Researcher: The target is an HPr family phosphocarrier protein from Bacillaceae: MILERFTVTDKMGIHARPATKLVQTANKFTSNIYLGFGETQVNMKSITGIMTLGIAEGMNIEVMTEGEDEREAFQTLCELIEKECIGISSKAIS

The starting antibody Fv, numbered sequentially along each chain, is: VH: EVQLQQSGPELVKPGASVKVSCKASGYTSNLLFVYWVKQNHGESLEWIAYISLEDDKAFYNQKFQGKATVTLDKSSSTAFMHLNSLTSEDSAVYYCARIGFTPSFWGQGTLVTVSA VL: QAVVTQESALTTSPGETVTLTCRSSTGAVTTRYFVNWVQEKPDHLFSGLIGVTDRRLPGVPARFSGSLTGDKAVLTITGAQTEDEAIYFCALHYSRNMVFGGGTKLTVL

In silico complex, binder last:
């Protein structure tokens, strides 16, 4: 499994548009892909799961990939999050 | 509140097999994986395998490939680890742990003693 | 395979702040690691304290905190108590490789 932390930069948080892009991208891979928020996590392949978290601008999230194509999934999702201005990587959160 | 109850101690002869169970009680959807851990005589901990609660796929530490097999029974919320071809070097305490984006929950351990 | 290194033993006194460290031989411990801290008390009683670097289990006392400092994972006990005398393991999971540290024996008094 590979983990990365992001700070959400989208002014409306993870609303329907960024959530749809995350789901569509996650569904291209066979790995399990999770979105972590606080003590809660959801399957990133589920639009309903993501939308129920109510993630706002400035909040911290985690992305975890686990499976045979976990490295490819991880790289693609990190690139998507950056390119779509969903969040900024927080490589040294403390 | 999650509790993990492991099966009782095993005393077996070399060449035998054992199956250790790990039953979860309490409810949480926040646990993603079951890990199996060996505590050696010197108190060190070794990871054996983990199994995903999402898809039941297992991943093994290369050191334990062919030695251990891990499985899930969804209907009983129970995980299993099967150890084969036991030798005295397999004598240890074995733990299950459930892990997710939360701190780990541990079973009480299962003592396996292999004695000629 | 990666080696995870912890202090073998630390001694502190009640009320003091103590810091336990966890280093990887393969490089810096980053947010890409799935970092866990586990307490072993007498009779092989294991309890999870911290997961995902800094998340405390609700029943774990607030004096326990986790962080990343420089190139290592850190467990801090702010105001140590006599019941905190235990062995503390860090576990690092990255990709398909999980490694435990050797454990730190914490003595309080």
């Amino acid at each position: 499994m590979i983990l990365e932390r992001f700070t959400v930069t989208d002014k409306m948080g993870i609303h329907a548009r960024p959530a749809t892009k995350l789901v569509q991208t996650a569904n291209k891979f066979t790995s399990n892909i999770y979105l972590g928020f606080g003590e809660t996590q959801v399957n990133m392949k589920s639009i309903t799961g993501i939308m129920t978290l109510g993630i706002a601008e400035g909040m911290n999230i985690e992305v975890m990939t686990e499976g045979e194509d976990e490295r490819e999934a991880f790289q693609t999702l990190c690139e998507l999050i950056e390119k779509e201005c969903i969040g900024i990587s927080s490589k040294a959160i403390s | 509140e999650v509790q993990l109850q492991q099966s009782g101690p095993e005393l077996v002869k070399p060449g035998a097999s054992v199956k250790v169970s790990c039953k979860a009680s309490g409810y949480t959807s926040n646990l993603l994986f079951v890990y199996w851990v060996k505590q050696n005589h010197g108190e060190s901990l070794e990871w054996i395998a983990y199994i995903s609660l999402e898809d039941d796929k297992a991943f093994y530490n290369q050191k334990f490939q062919g030695k251990a097999t891990v499985t899930l029974d969804k209907s009983s919320s129970t995980a299993f680890m099967h150890l084969n071809s036991l030798t005295s070097e397999d004598s240890a305490v074995y733990y299950c742990a459930r892990i997710g984006f939360t701190p780990s929950f541990w079973g009480q351990g299962t003592l396996v003693t292999v004695s000629a | 395979q990666a080696v995870v290194t912890q202090e073998s033993a630390l001694t502190t006194s009640p009320g003091e702040t103590v810091t336990l460290t966890c280093r990887s031989s393969t490089g810096a411990v980053t947010t890409r690691y799935f970092v866990n801290w586990v307490q072993e008390k007498p009779d092989h009683l294991f309890s999870g304290l911290i997961g995902v670097t800094d998340r405390r289990l609700p029943g774990v006392p607030a004096r326990f905190s986790g962080s990343l400092t420089g190139d290592k994972a850190v467990l801090t006990i702010t105001g140590a108590q006599t019941e905190d005398e235990a062995i503390y393991f860090c576990a690092l999971h990255y990709s398909r490789n999980m490694v435990f540290g050797g454990g730190t024996k914490l003595t309080v008094l």

Modeller: All structures and outcomes here are computed rather than measured, so real binding may differ.

Researcher: What does VH L32V/VL R55N do?

Modeller: It is predicted to be very harmful. VH L32 in CDR-H1 rests against target Y34 and Q41, while VL R55 in CDR-L2 pairs with target E62 and hydrogen-bonds to the G38 backbone. The mutant has no reliable placement; shortening either side chain could be responsible.

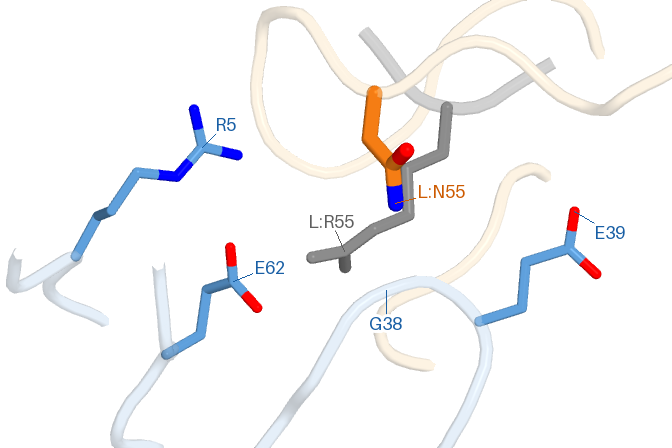
VL R55N near target R5, G38, E39 and E62, with the old side chain gray, the new orange and the target blue. Each close-up shows one of several predicted models, with close polar atoms joined by dashes; some don't hold up in repeat predictions, and the text doesn't count them.

Researcher: And VL F34I/R96H?

Modeller: This looks harmless, with no real predicted gain. VL I34 keeps the contact with target M1 and adds L3. VL H96 retains the hydrogen bond to target G67's backbone and touches E70. Small gains and losses elsewhere seem to cancel, and the starting design stays.

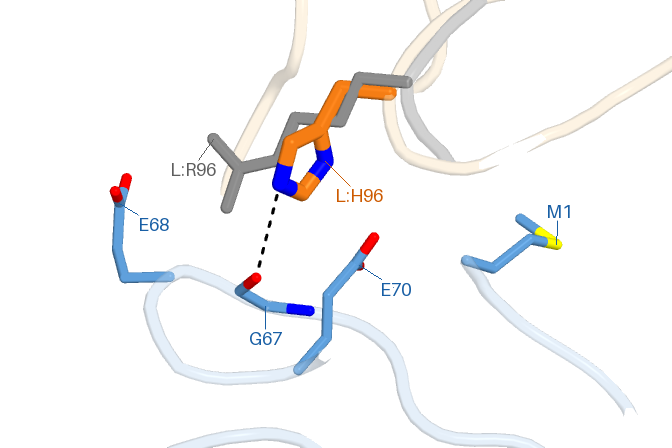
VL R96H near target M1, G67, E68 and E70.

Researcher: What about VH Y35T/F59D?

Modeller: The prediction is strongly harmful, with no dependable pose. VH Y35 only grazes target M1, and VH F59 brushes E66 and G67, so their contacts explain little. An aspartate near target E66 may be repelled, or the rings may support the antibody's own structure.

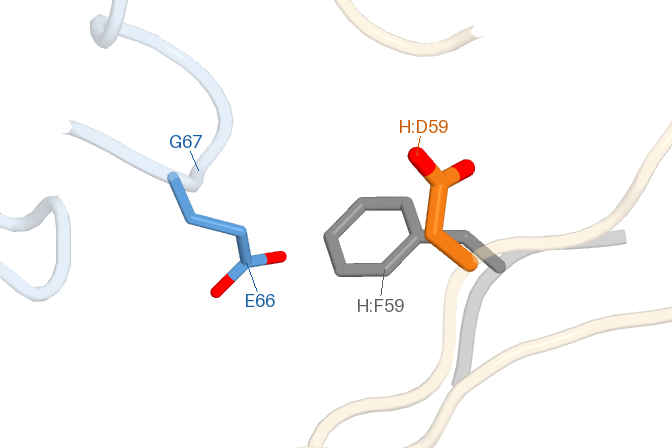
VH F59D beside target E66 and G67.

Researcher: How does VH S52A/VL R55Y fare?

Modeller: It comes out as harmful. VH A52 cannot make serine's hydrogen bond to target N32. VL Y55 lies against target R5, removing a close pair of positive charges but giving up the E62 salt bridge and G38 bond. The lost polar contacts probably outweigh that relief.

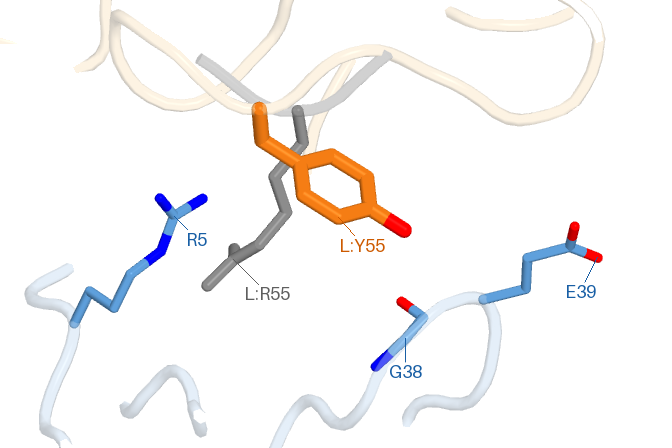
VL R55Y near target R5, G38 and E39, with the old binder laid onto the new pose.

Researcher: What happens with VH L32F/F101Y?

Modeller: The pair is expected to be very harmful, leaving the placement uncertain. VH F101 in CDR-H3 covers target strand residues Y34, G36, Q41, E62 and M64, and VH L32 shares Y34 and Q41. A larger ring or an added hydroxyl may crowd this patch.

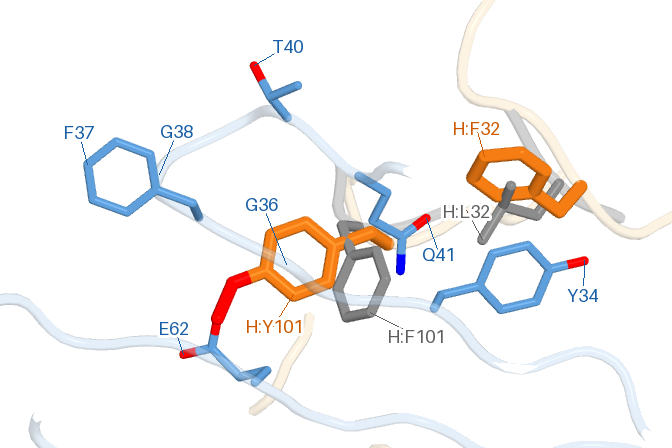
VH F101Y and L32F near target Y34, G36, F37, G38, T40, Q41 and E62.

Researcher: And VH P103R/VL Y94F?

Modeller: This is predicted to be helpful and becomes the best design so far. VL 94 touches target I2 with either ring, and VH 103 has no lasting target contact before or after. However, VH N30, F101 and T102 gain hydrogen bonds to target T40, Q41 and E39 respectively, though N30 loses its bond to E39. Replacing proline may let CDR-H3 settle differently.

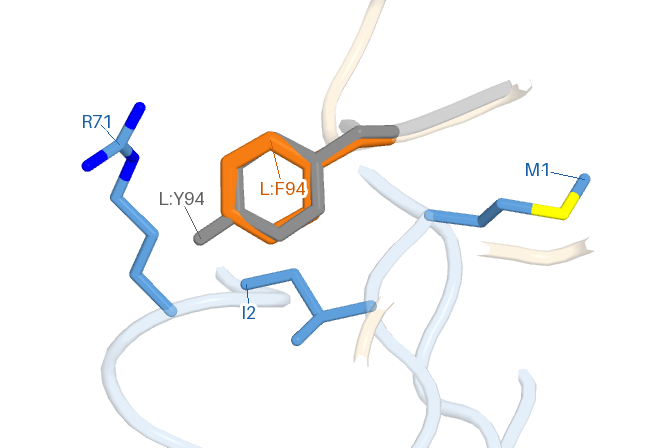
VL Y94F near target M1, I2 and R71.

Researcher: On that design, what does VH L32F/VL F34W do?

Modeller: It is strongly harmful in the prediction. VH F32 still meets target Y34 and Q41, and VL W34 adds L3 to M1 and M64. Yet VH N30 loses target T40 and VL R32 loses F74, so the bulkier rings may displace their neighbours.

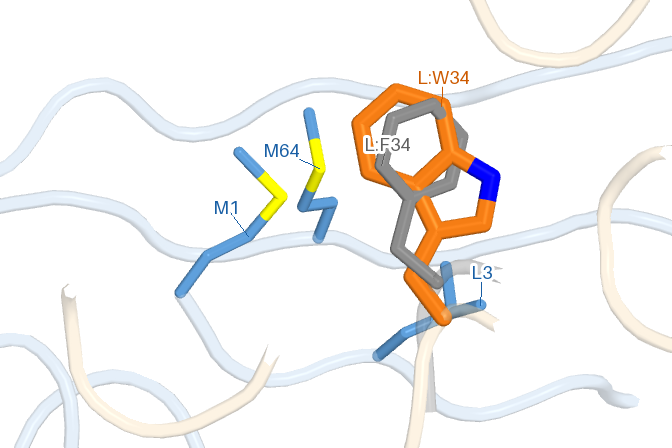
VL F34W against target M1, L3 and M64.

Researcher: What about VH N30Y/VL F34R?

Modeller: These should be very harmful, and no convincing pose emerges. VH N30 hydrogen-bonds to target T40 and, through its backbone, Q41; tyrosine may be too long there. Arginine at VL 34 would put a charge against the nonpolar target M1 and M64.

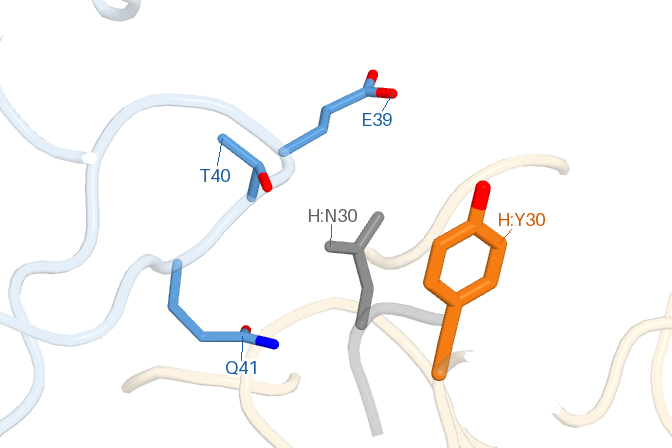
VH N30Y near target E39, T40 and Q41, with the mutant laid onto the earlier design's pose.

Researcher: How about VH D55N/VL F94Y?

Modeller: The predicted effect is helpful, making this the best design so far. VL 94 returns to tyrosine, still against target I2. VH N55 in CDR-H2 loses aspartate's hydrogen bond to target N32, while VH Y50 gains contact with M1. The contacts give no clear explanation, though shedding a negative charge may suit this acidic surface.

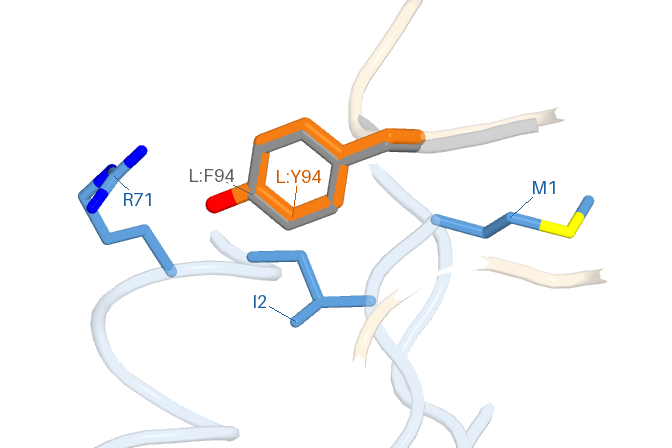
VL F94Y near target M1, I2 and R71.

Researcher: And VL T31D/R32S?

Modeller: That mutant is expected to be harmful. VL D31 in CDR-L1 trades a hydrogen bond to target E4 for bonds to R5 and S90. VL S32 keeps the backbone pairing with target L3 and reaches K91, but loses arginine's E4 salt bridge and contact with helix residue F74. The new bonds apparently fail to compensate.

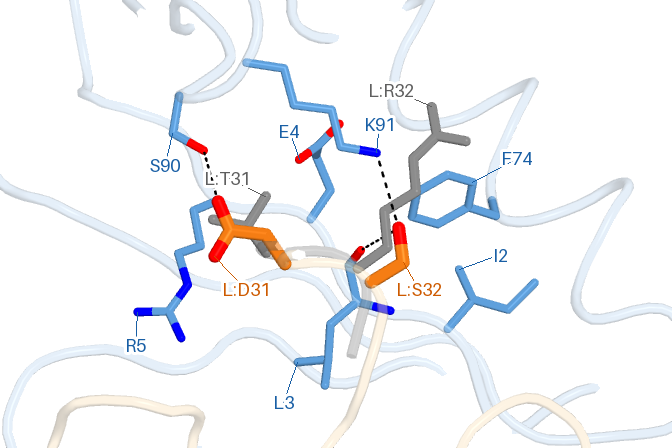
VL R32S and T31D near target I2, L3, E4, R5, F74, S90 and K91.

Researcher: What does VL R55K/S95T give?

Modeller: A helpful result is predicted, and both edits join the best design so far. VL K55 preserves the target E62 salt bridge and G38 bond and now lies against E62, though it remains near the positive R5. VL T95 in CDR-L3 keeps its backbone bond to target M1 and adds contact with I2, plausibly through its extra methyl. Either edit could supply the gain.

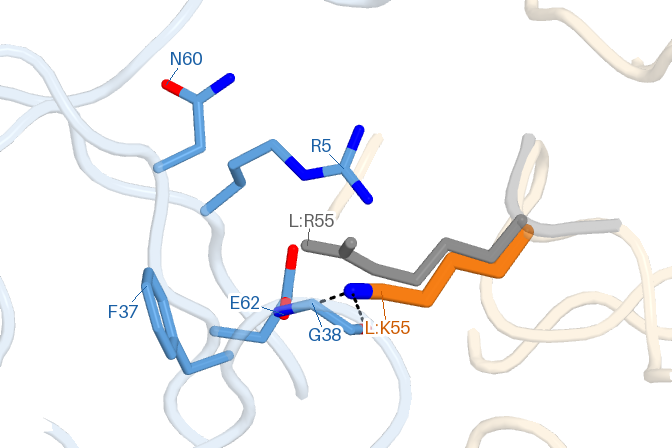
VL R55K near target R5, F37, G38, N60 and E62.

Researcher: What about VH S52I/T102Y?

Modeller: It is predicted to be severely harmful. VH Y102 spreads from target E39 across G36 to T40, hydrogen-bonding to F37's backbone and E62. But VH I52 swaps the target N32 bond for contact with E66, and VL R32 loses its backbone pairing with L3. The added bulk may pull the antibody off those anchors.

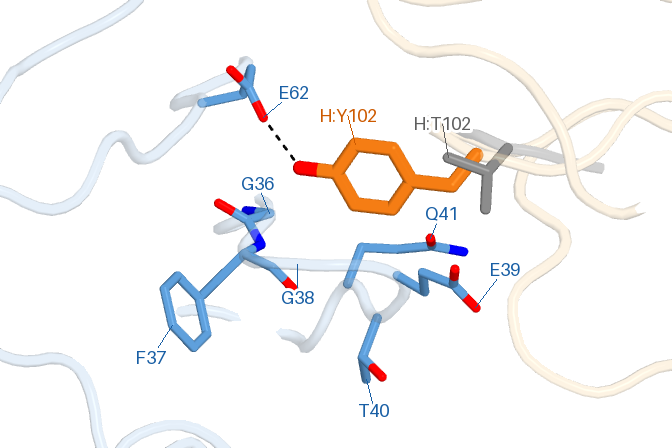
VH T102Y near target G36, F37, G38, E39, T40, Q41 and E62.

Researcher: And VH T102N/VL R32G?

Modeller: The prediction rates it harmful. VH N102 still touches target E39 but loses the bond to its backbone. VL G32 keeps the pairing with target L3 but has no side chain for E4 or F74, suggesting again that arginine matters here.

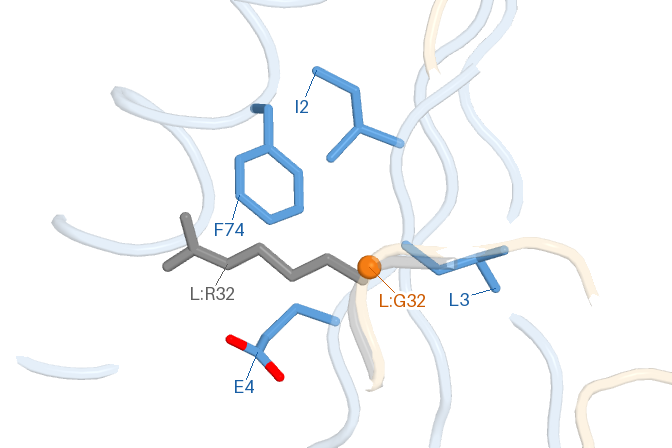
VL R32G near target I2, L3, E4 and F74.

Researcher: How does VH G100R/VL D54G do?

Modeller: Expect it to be very harmful; the antibody has no trustworthy placement. VH G100 sits just beside target Q41, where arginine may lack room, and glycine at VL 54 removes the salt bridge to target R5.

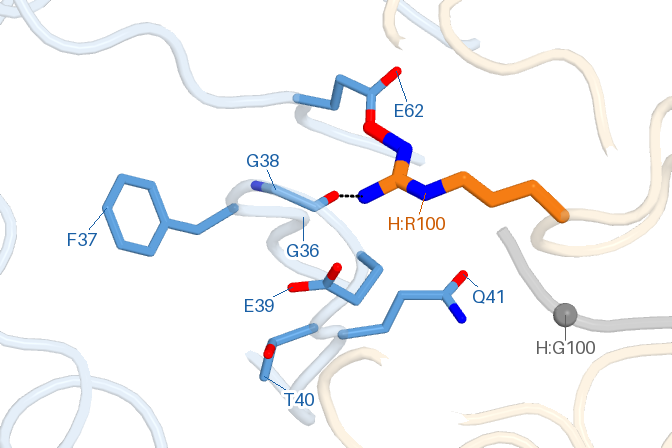
VH G100R near target G36, F37, G38, E39, T40, Q41 and E62.

Researcher: What happens with VH N30P/Y50F?

Modeller: This too is predicted to be strongly harmful. VH P30 loses the bonds to target T40 and Q41. VH F50 lacks the hydroxyl that bonds to target E66, and moves from M1 and E66 to T48 and T52. The antibody appears to slip to another surface.

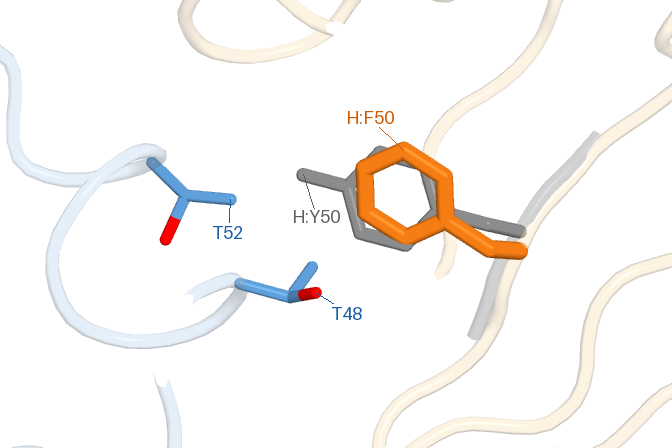
VH Y50F near target T48 and T52, with the old binder laid onto the new pose.

Researcher: And VH E54M/VL R32F?

Modeller: The computed effect is very harmful. VH M54 keeps target N32 and adds Y34, but loses the N43 hydrogen bond. VL F32 touches target I2, F74 and K91 but forfeits the E4 salt bridge and L3 pairing. VL T95 also loses its bond to target M1, so the hold on the first strand seems to loosen.

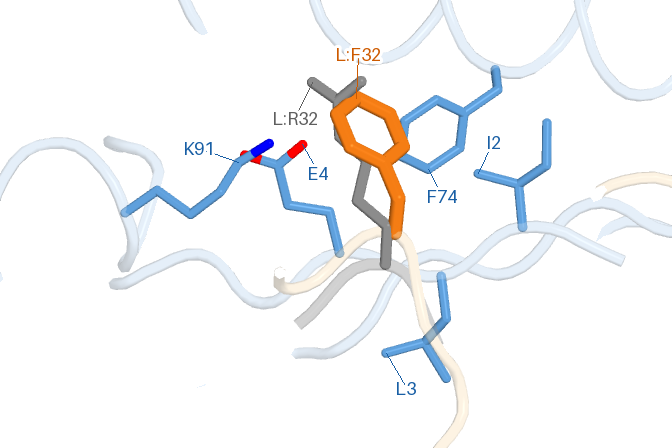
VL R32F near target I2, L3, E4, F74 and K91.

Researcher: Which design is best overall?

Modeller: The one carrying VH D55N/P103R and VL R55K/S95T. It is predicted to be far better than the start, with a confidently modelled interface: VH: EVQLQQSGPELVKPGASVKVSCKASGYTSNLLFVYWVKQNHGESLEWIAYISLENDKAFYNQKFQGKATVTLDKSSSTAFMHLNSLTSEDSAVYYCARIGFTRSFWGQGTLVTVSA VL: QAVVTQESALTTSPGETVTLTCRSSTGAVTTRYFVNWVQEKPDHLFSGLIGVTDKRLPGVPARFSGSLTGDKAVLTITGAQTEDEAIYFCALHYTRNMVFGGGTKLTVL

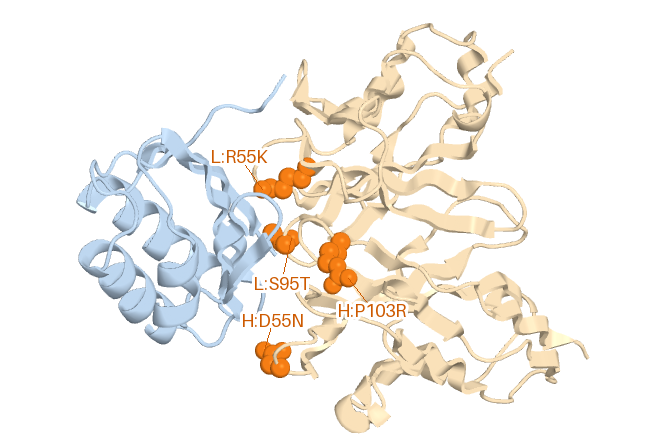
The whole final complex, with the target pale blue, the binder pale orange and side chains that differ from the start as orange spheres.

Researcher: What does this target want from a binder?

Modeller: The predictions favor backbone pairing with target M1 and L3, from VL T95 and R32, plus matched charges: VL R32 for target E4, VL D54 for R5 and VL K55 for E62. They favor VH L32, F33 and F101 and VL F34 over the target's M1, Y34, Q41 and M64, with VL Y94 against I2. Around these, small polar side chains at VH 30, 52 and 102 bond to target T40, N32 and E39, and VH Y50's hydroxyl meets E66.

Because the edits come in pairs, individual effects remain inferences. Still, the predictions argue against enlarging VH L32 or G100, adding bulk or charge at VL 34, and giving up salt bridges or backbone bonds for broader nonpolar contact.